Researcher: The target is a CheY-like chemotaxis protein from Pigmentiphaga litoralis: MSLTPASSDPVTGLRVLVVDDHMDAAEALGILLEVFGHDVKTSFDGQQAIDTIVAWEPDLVLMDLSLPVVDGYEAGKRVQAHVASHPDFPLPYMAALSGFSGDAERERTAQCGYARHLVKPVGPDQLKAVIAEAARHRDARNASAAG

The starting binder is an antibody Fv with heavy (HC) and light (LC) chains, each numbered sequentially: VH: QVQLQESGPGLVAPSQSLSITCTVSGFELSKSIINWVRQPPGKGLEWLGMIYDNGNTAYNSALKSRLSISKDNSKSQVFLKMNSLHTDDTARYYCAREIFFVLDYWGQGTTVTVSS VL: DIVLTQSPASLSASVGETVTITCRASGNLWIPSAWYQQKQGKSPQLLVYYTKLLADGVPSRFSGSGSGTQYSLKINSLQPDDFGSYYCQHYDGAVTFGGGTKLEIK

In silico complex, binder last:
Amino acid sequence: MSLTPASSDPVTGLRVLVVDDHMDAAEALGILLEVFGHDVKTSFDGQQAIDTIVAWEPDLVLMDLSLPVVDGYEAGKRVQAHVASHPDFPLPYMAALSGFSGDAERERTAQCGYARHLVKPVGPDQLKAVIAEAARHRDARNASAAG
Amino acid sequence: QVQLQESGPGLVAPSQSLSITCTVSGFELSKSIINWVRQPPGKGLEWLGMIYDNGNTAYNSALKSRLSISKDNSKSQVFLKMNSLHTDDTARYYCAREIFFVLDYWGQGTTVTVSS
Amino acid sequence: DIVLTQSPASLSASVGETVTITCRASGNLWIPSAWYQQKQGKSPQLLVYYTKLLADGVPSRFSGSGSGTQYSLKINSLQPDDFGSYYCQHYDGAVTFGGGTKLEIK
């Protein structure tokens, strides 16, 4: 019999990385997530995002795909390469923020290592869902580490 | 420096159409969400609708049949069109930028009077 | 749909007084409330967002609070420029404003 923790409380306490080169957007979303009770960092390009993921080990990464220098597609690939070469590195829940909704775009983001594809503009329901998904992802990894 | 500025016709006859242009600067319209809000004289704020960064729109359900919002990213302009005007449509019309569920910058507004 | 009821609709106060404006939602707000200030003859401006955070340039005598269905805007030590109208806001795929509170000099 597996343990089934009762959880009726709002999700809090995630380490969330927000990545968007539109600094106002990154800061606003970061502040909103802090109000929800999460620990948040922001990055404004794909290289900063990769560096922060490696050093800070977030639970959730919200990655805009249209980034300068290293775009979100390439950043996703590099994170997956890092995870593949570092067995003890905890895989973050990777969510892509995309202006495109078609099946081809969803497949492209999946091939770049994104577990979740959010179509911009990200609404309250999408944000609530991705937070819950990330919490389940973290809890599953914590349960495995304990066992 | 984020700026929005509305330009409209001033006076319009009933049953005609209203067209207002919102010209923006200091940010990329193609990555932004713009809302339209109006305020009749001496009254409160009424949300009209929005246009998303991808060009999709949402409208106040009570006004939806008369409203159209569009944009031209290359000109940094957003357009509001309202058909079948009534005198009750007399108001100051605003465009405002949305960032994560709040309207952080507003234009100065333009007054439209619907009168014969 | 969520309905926002502001009270009072109108309020008279003197410079230096402290006032509180309330906004009641017909259901719990998952996206925290925002407040807009409209000074006499001007366009609205974002004042408070996400319940309690002050927009850039807003003095600390303004404060927002609340949760669930009850939200408040408090203005300490009223200044002449604070007179005007105040609107609360909810967001859920559409923007909803409260009916407004007109704050007038006594």

Where does it sit?

Modeller: On a largely hydrophobic helical surface, including target L32, F36 and P124, and on neighbouring loops carrying D21 and P121. None of these binders has been made or tested, so all structures and outcomes are predictions.

Researcher: The first step changes LC Y to L at position 50 and LC Y to P at position 91. Y50 rests on target I31 and L32, Y91 on target P124. Which way does affinity shift?

Modeller: Sharply downward, by prediction, with no reliable pose. Lost aromatic surface or a proline-distorted loop could be responsible.

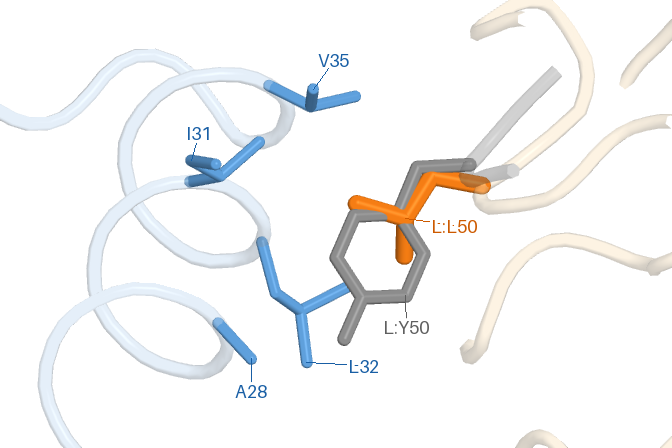
LC Y to L at position 50, old side chain gray and new orange, with target A28, I31, L32 and V35 in blue. In every panel, a dashed line is a polar contact in that particular model; a bond that most other predictions lack is treated as absent in the text.

Researcher: HC N56, in CDR-H2, has no lasting target contact. Where does N to Y at position 56 land relative to the running best?

Modeller: On par, as modelled. Tyrosine finds no steady partner either, which probably explains it. The starting design stays.

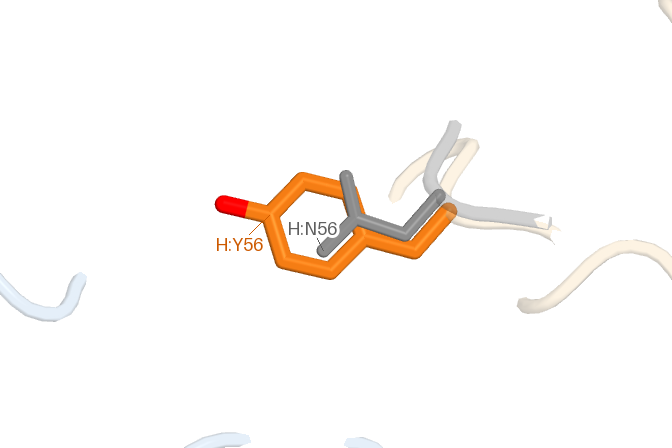
HC N to Y at position 56, with no target residue near enough to draw.

Researcher: Take HC S to N at position 32 with HC F to Y at position 101. S32 grazes target H22, while F101, in CDR-H3, lies against target L32, G123 and P124. Beneficial, detrimental or neutral?

Modeller: Predicted beneficial, and both replacements enter the running best. HC N32 hydrogen-bonds to target H22. HC Y101 keeps the ring's packing and adds hydrogen bonds to the backbone of target V122 and G123, though HC I99 loses target A25 and A28. Satisfying polar groups beside a hydrophobic patch probably helps, but neither replacement can be credited alone.

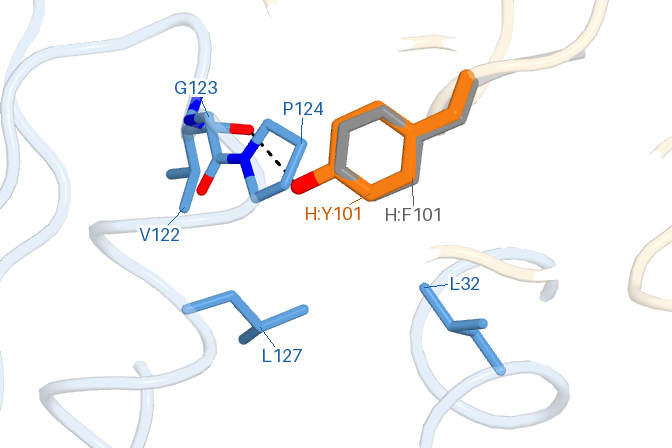
HC F to Y at position 101, with target L32, V122, G123, P124 and L127.

Researcher: LC Y91 leans on target P124. Does Y to F at position 91 make a better binder?

Modeller: No, predicted binding is about the same, and tyrosine stays. Phenylalanine still meets P124, suggesting the hydroxyl is dispensable. A backbone hydrogen bond from HC K31 to target H22 and contact between HC I99 and target A28 appear without evident benefit.

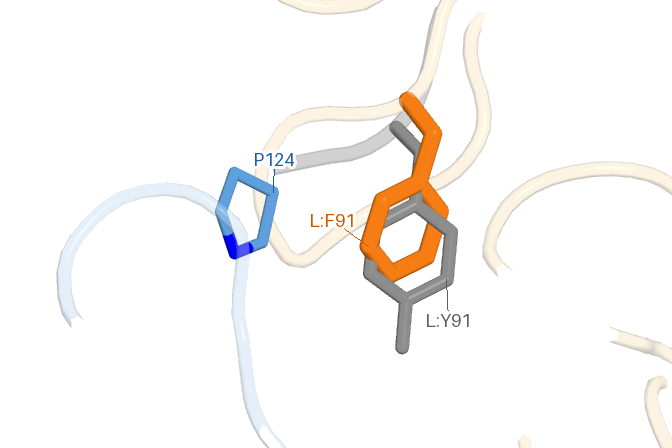
LC Y to F at position 91, with target P124.

Researcher: Which way does affinity move with HC Y to V at position 52 and LC Y to F at position 50? The former tyrosine touches target P121, the latter target I31 and L32.

Modeller: Downward; computed affinity drops. Both new residues keep those partners, while LC W30 loses its contact with target I131. This step alone cannot assign the cost to either replacement.

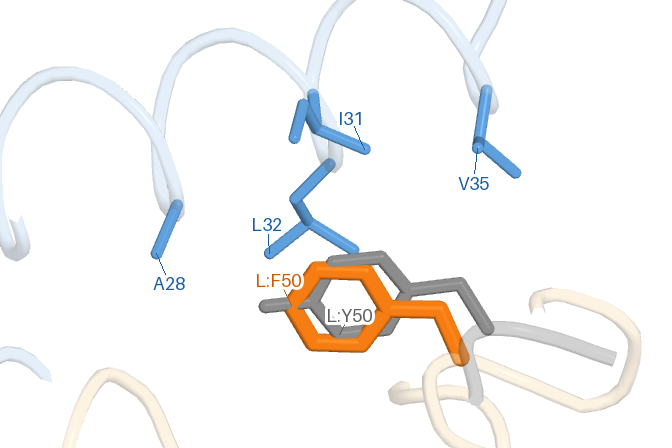
LC Y to F at position 50, with target A28, I31, L32 and V35.

Researcher: LC D92, in CDR-L3, sits near the similarly charged target D125. Where does D to K at position 92 land?

Modeller: Below the running best, in the predictions. Reversing the charge might promise a salt bridge, but lysine makes no stable target contact. HC I99 even regains target A25 and A28, so the contacts leave the decline unexplained.

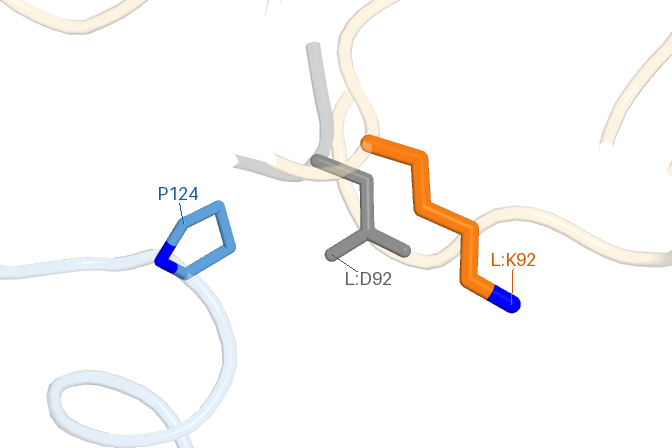
LC D to K at position 92, with target P124.

Researcher: How would you label HC I to V at position 99 with LC W to I at position 30? I99 touches target D24, and W30, in CDR-L1, spans target F36, P124, L127, K128 and I131.

Modeller: Detrimental to predicted binding. LC I30 reaches only target P124 and K128, HC V99 merely brushes target D24, A25 and A28, and LC P32 loses target L32. The smaller side chains probably cover too little surface, though their effects are not separated.

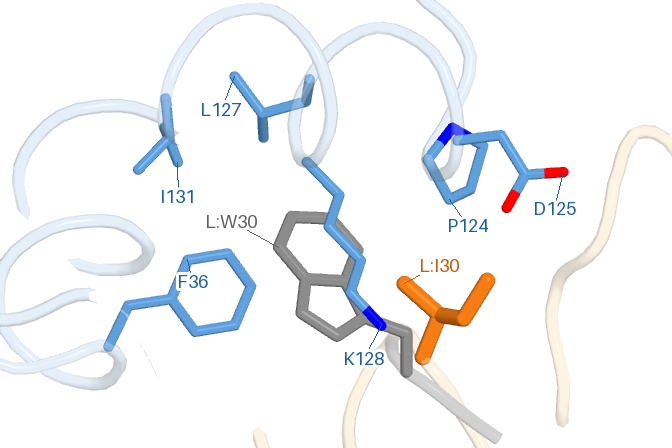
LC W to I at position 30, with target F36, P124, D125, L127, K128 and I131.

Researcher: HC D53 skims target K120, and LC I31 rests on target P124. Do D to N at position 53 and I to V at position 31 improve the binder?

Modeller: No, it is modelled as much the same, and neither is kept. HC N53 skims target K120 and P121, LC V31 still meets P124, and HC I99 picks up target A25. These conservative replacements seem to preserve what matters.

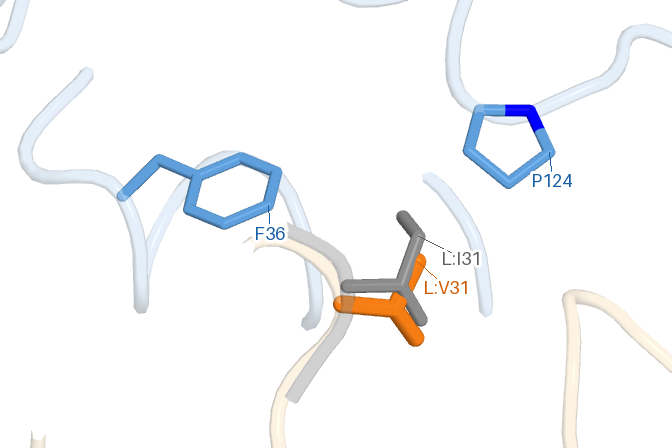
LC I to V at position 31, with target F36 and P124.

Researcher: In CDR-H3, I99 contacts target D24, while Y101 has its packing around target L32 and P124 and its backbone hydrogen bonds. Where does affinity go with HC I to N at position 99 and HC Y to V at position 101?

Modeller: Far downward, as predicted, and no dependable pose emerges. Valine lacks tyrosine's reach and hydroxyl, a plausible cause, although the polar asparagine may contribute.

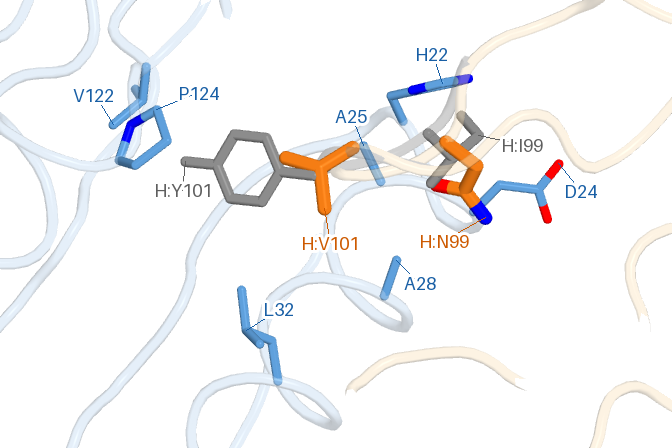
HC Y to V at position 101 and I to N at position 99, overlaid on the earlier pose, with target H22, D24, A25, A28, L32, V122 and P124.

Researcher: Where does LC Y to F at position 50 land on its own? That CDR-L2 tyrosine lies against target I31 and L32.

Modeller: Below the running best in computed binding. Phenylalanine keeps both partners, and HC N32 gains packing against target H22. The hydroxyl thus seems to matter, though the contacts do not show why. Its loss could also account for the earlier drop alongside HC V52.

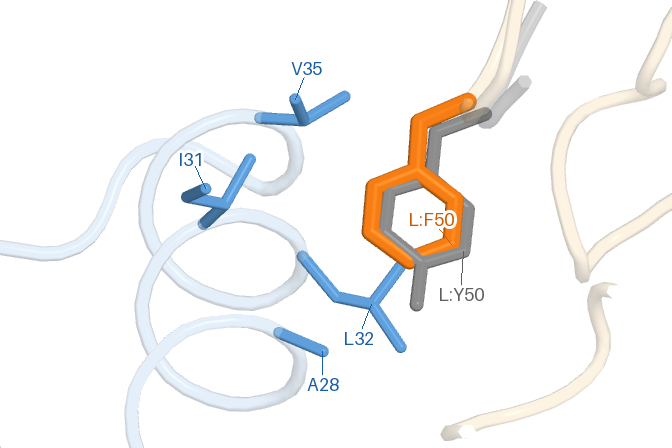
LC Y to F at position 50, with target A28, I31, L32 and V35.

Researcher: HC I33 and Y52 both touch target P121. Which label fits I to L at position 33 with Y to V at position 52?

Modeller: Neutral, by prediction, so the running best stands. Both still meet P121, suggesting that this proline accepts various nonpolar neighbours.

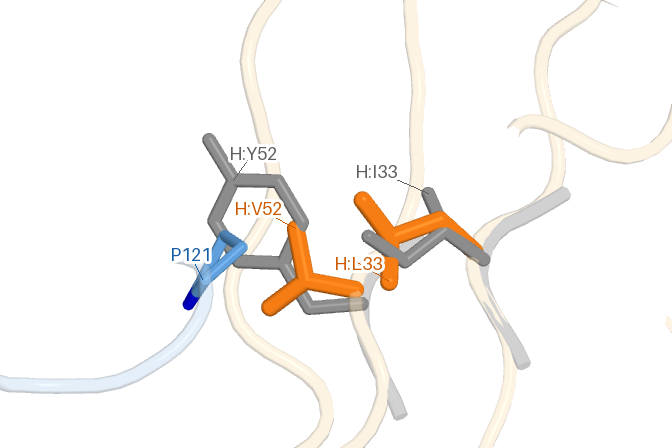
HC I to L at position 33 and Y to V at position 52, with target P121.

Researcher: Do LC W to R at position 30 and LC Y to I at position 50 make a better binder? W30 covers the patch around target F36 and L127, and Y50 covers target I31 and L32.

Modeller: No, a far worse one is predicted, with no convincing placement. Arginine would bring charge to a mostly hydrophobic patch, and isoleucine lacks both ring and hydroxyl. Either could hurt.

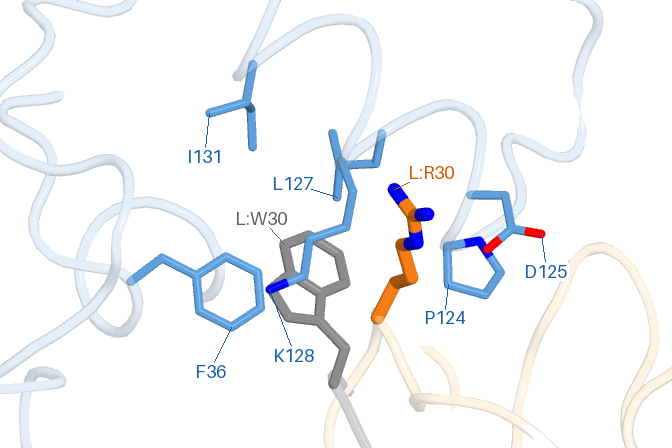
LC W to R at position 30, with target F36, P124, D125, L127, K128 and I131.

Researcher: LC P32 nestles against target L32 and F36. How does affinity shift with P to F at position 32, plus LC Y to L at position 50 over target I31 and L32?

Modeller: Steeply downward in the model, and the pose is uncertain. Phenylalanine may crowd the interface or reshape CDR-L1, but every variant lacking LC Y50 has fared worse, so position 32 cannot be singled out.

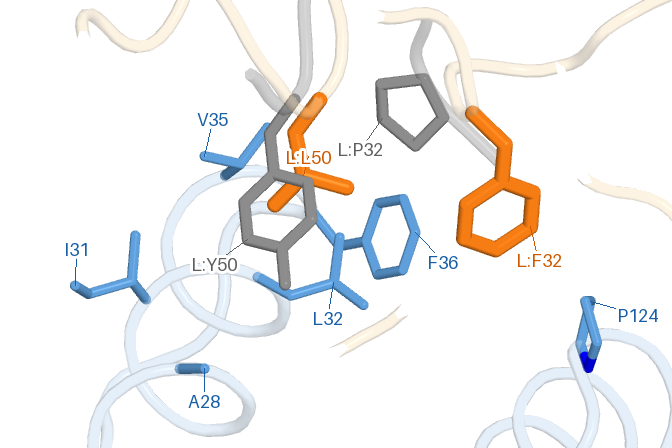
LC P to F at position 32 and Y to L at position 50, overlaid on the earlier pose, with target A28, I31, L32, V35, F36 and P124.

Researcher: HC D53 only just reaches target K120. Where does D to E at position 53 land?

Modeller: Above the running best in predicted binding, so it is carried forward. Glutamate lightly touches target K120 and P121. Its extra length may bring negative charge nearer the lysine, but no salt bridge appears, so that is tentative.

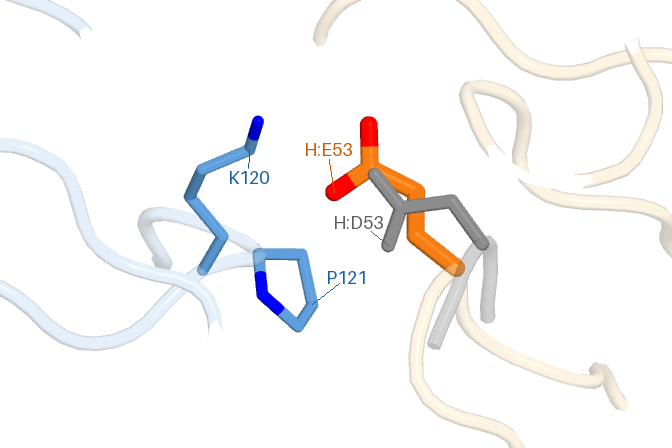
HC D to E at position 53, with target K120 and P121.

Researcher: Next door, HC Y52 lies on target P121. Is Y to R at position 52 beneficial, detrimental or neutral?

Modeller: Detrimental, as computed. Arginine still contacts P121, but its positive charge may be unwelcome near target K120.

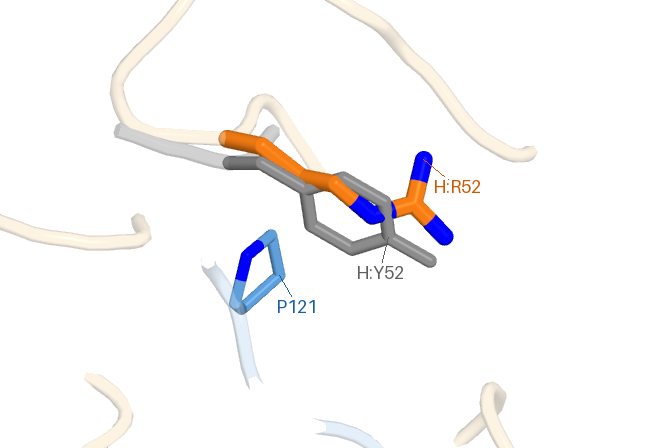
HC Y to R at position 52, with target P121.

Researcher: Does HC Y to A at position 52, with LC G to T at position 93, improve the binder? Y52 contacts target P121, while G93 has no persistent target partner.

Modeller: Yes, predicted binding improves, and both are kept. Alanine still meets P121, and threonine has no steady target contact. A smaller side chain may let CDR-H2 settle, or threonine may stiffen CDR-L3; the contacts do not decide it.

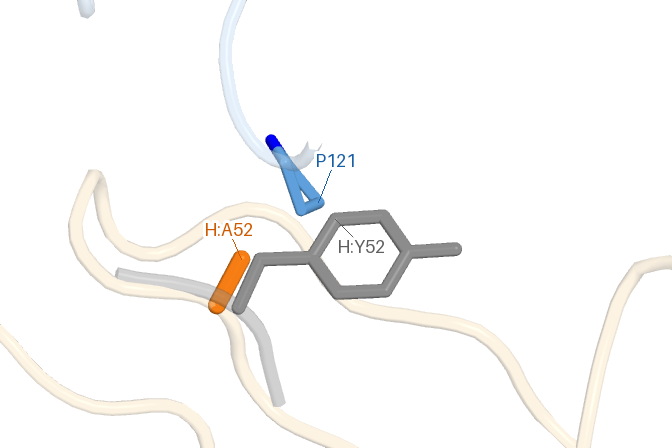
HC Y to A at position 52, with target P121.

Researcher: Which design is best overall?

Modeller: The one carrying HC N32, A52, E53 and Y101 with LC T93. It has a confidently modelled interface and is predicted to be far better than the start: VH: QVQLQESGPGLVAPSQSLSITCTVSGFELSKNIINWVRQPPGKGLEWLGMIAENGNTAYNSALKSRLSISKDNSKSQVFLKMNSLHTDDTARYYCAREIFYVLDYWGQGTTVTVSS VL: DIVLTQSPASLSASVGETVTITCRASGNLWIPSAWYQQKQGKSPQLLVYYTKLLADGVPSRFSGSGSGTQYSLKINSLQPDDFGSYYCQHYDTAVTFGGGTKLEIK

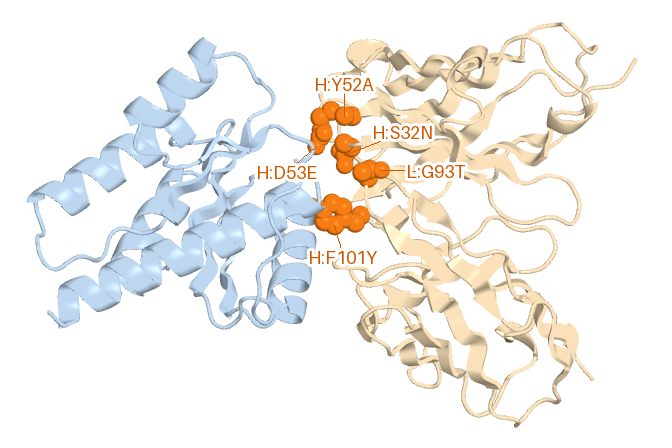
The whole final complex, target pale blue and binder pale orange, with side chains that differ from the start as orange spheres.

Researcher: What does this target want from a binder?

Modeller: The predictions favor aromatic coverage of its helices: LC W30 around target F36 and L127, LC Y50 on target I31 and L32, and HC Y101 packing while hydrogen-bonding to the backbone of target V122 and G123. At the polar edge, HC N32 pairs with target H22, and glutamate suits HC position 53 near target K120. HC K31 and R97 form salt bridges with target D21 and D24, and HC F100 covers target A25, A28 and L29, though no step varies those three.

Nonpolar contact with target P121 and P124, from HC positions 33 and 52 and LC positions 31 and 91, allows some variation. The predictions disfavor replacing LC Y50, even with phenylalanine, and placing arginine at HC position 52 or lysine at LC position 92. On the weaker evidence of paired replacements, they also favor keeping LC W30, LC P32, HC I99 and HC Y101, and avoiding proline at LC position 91.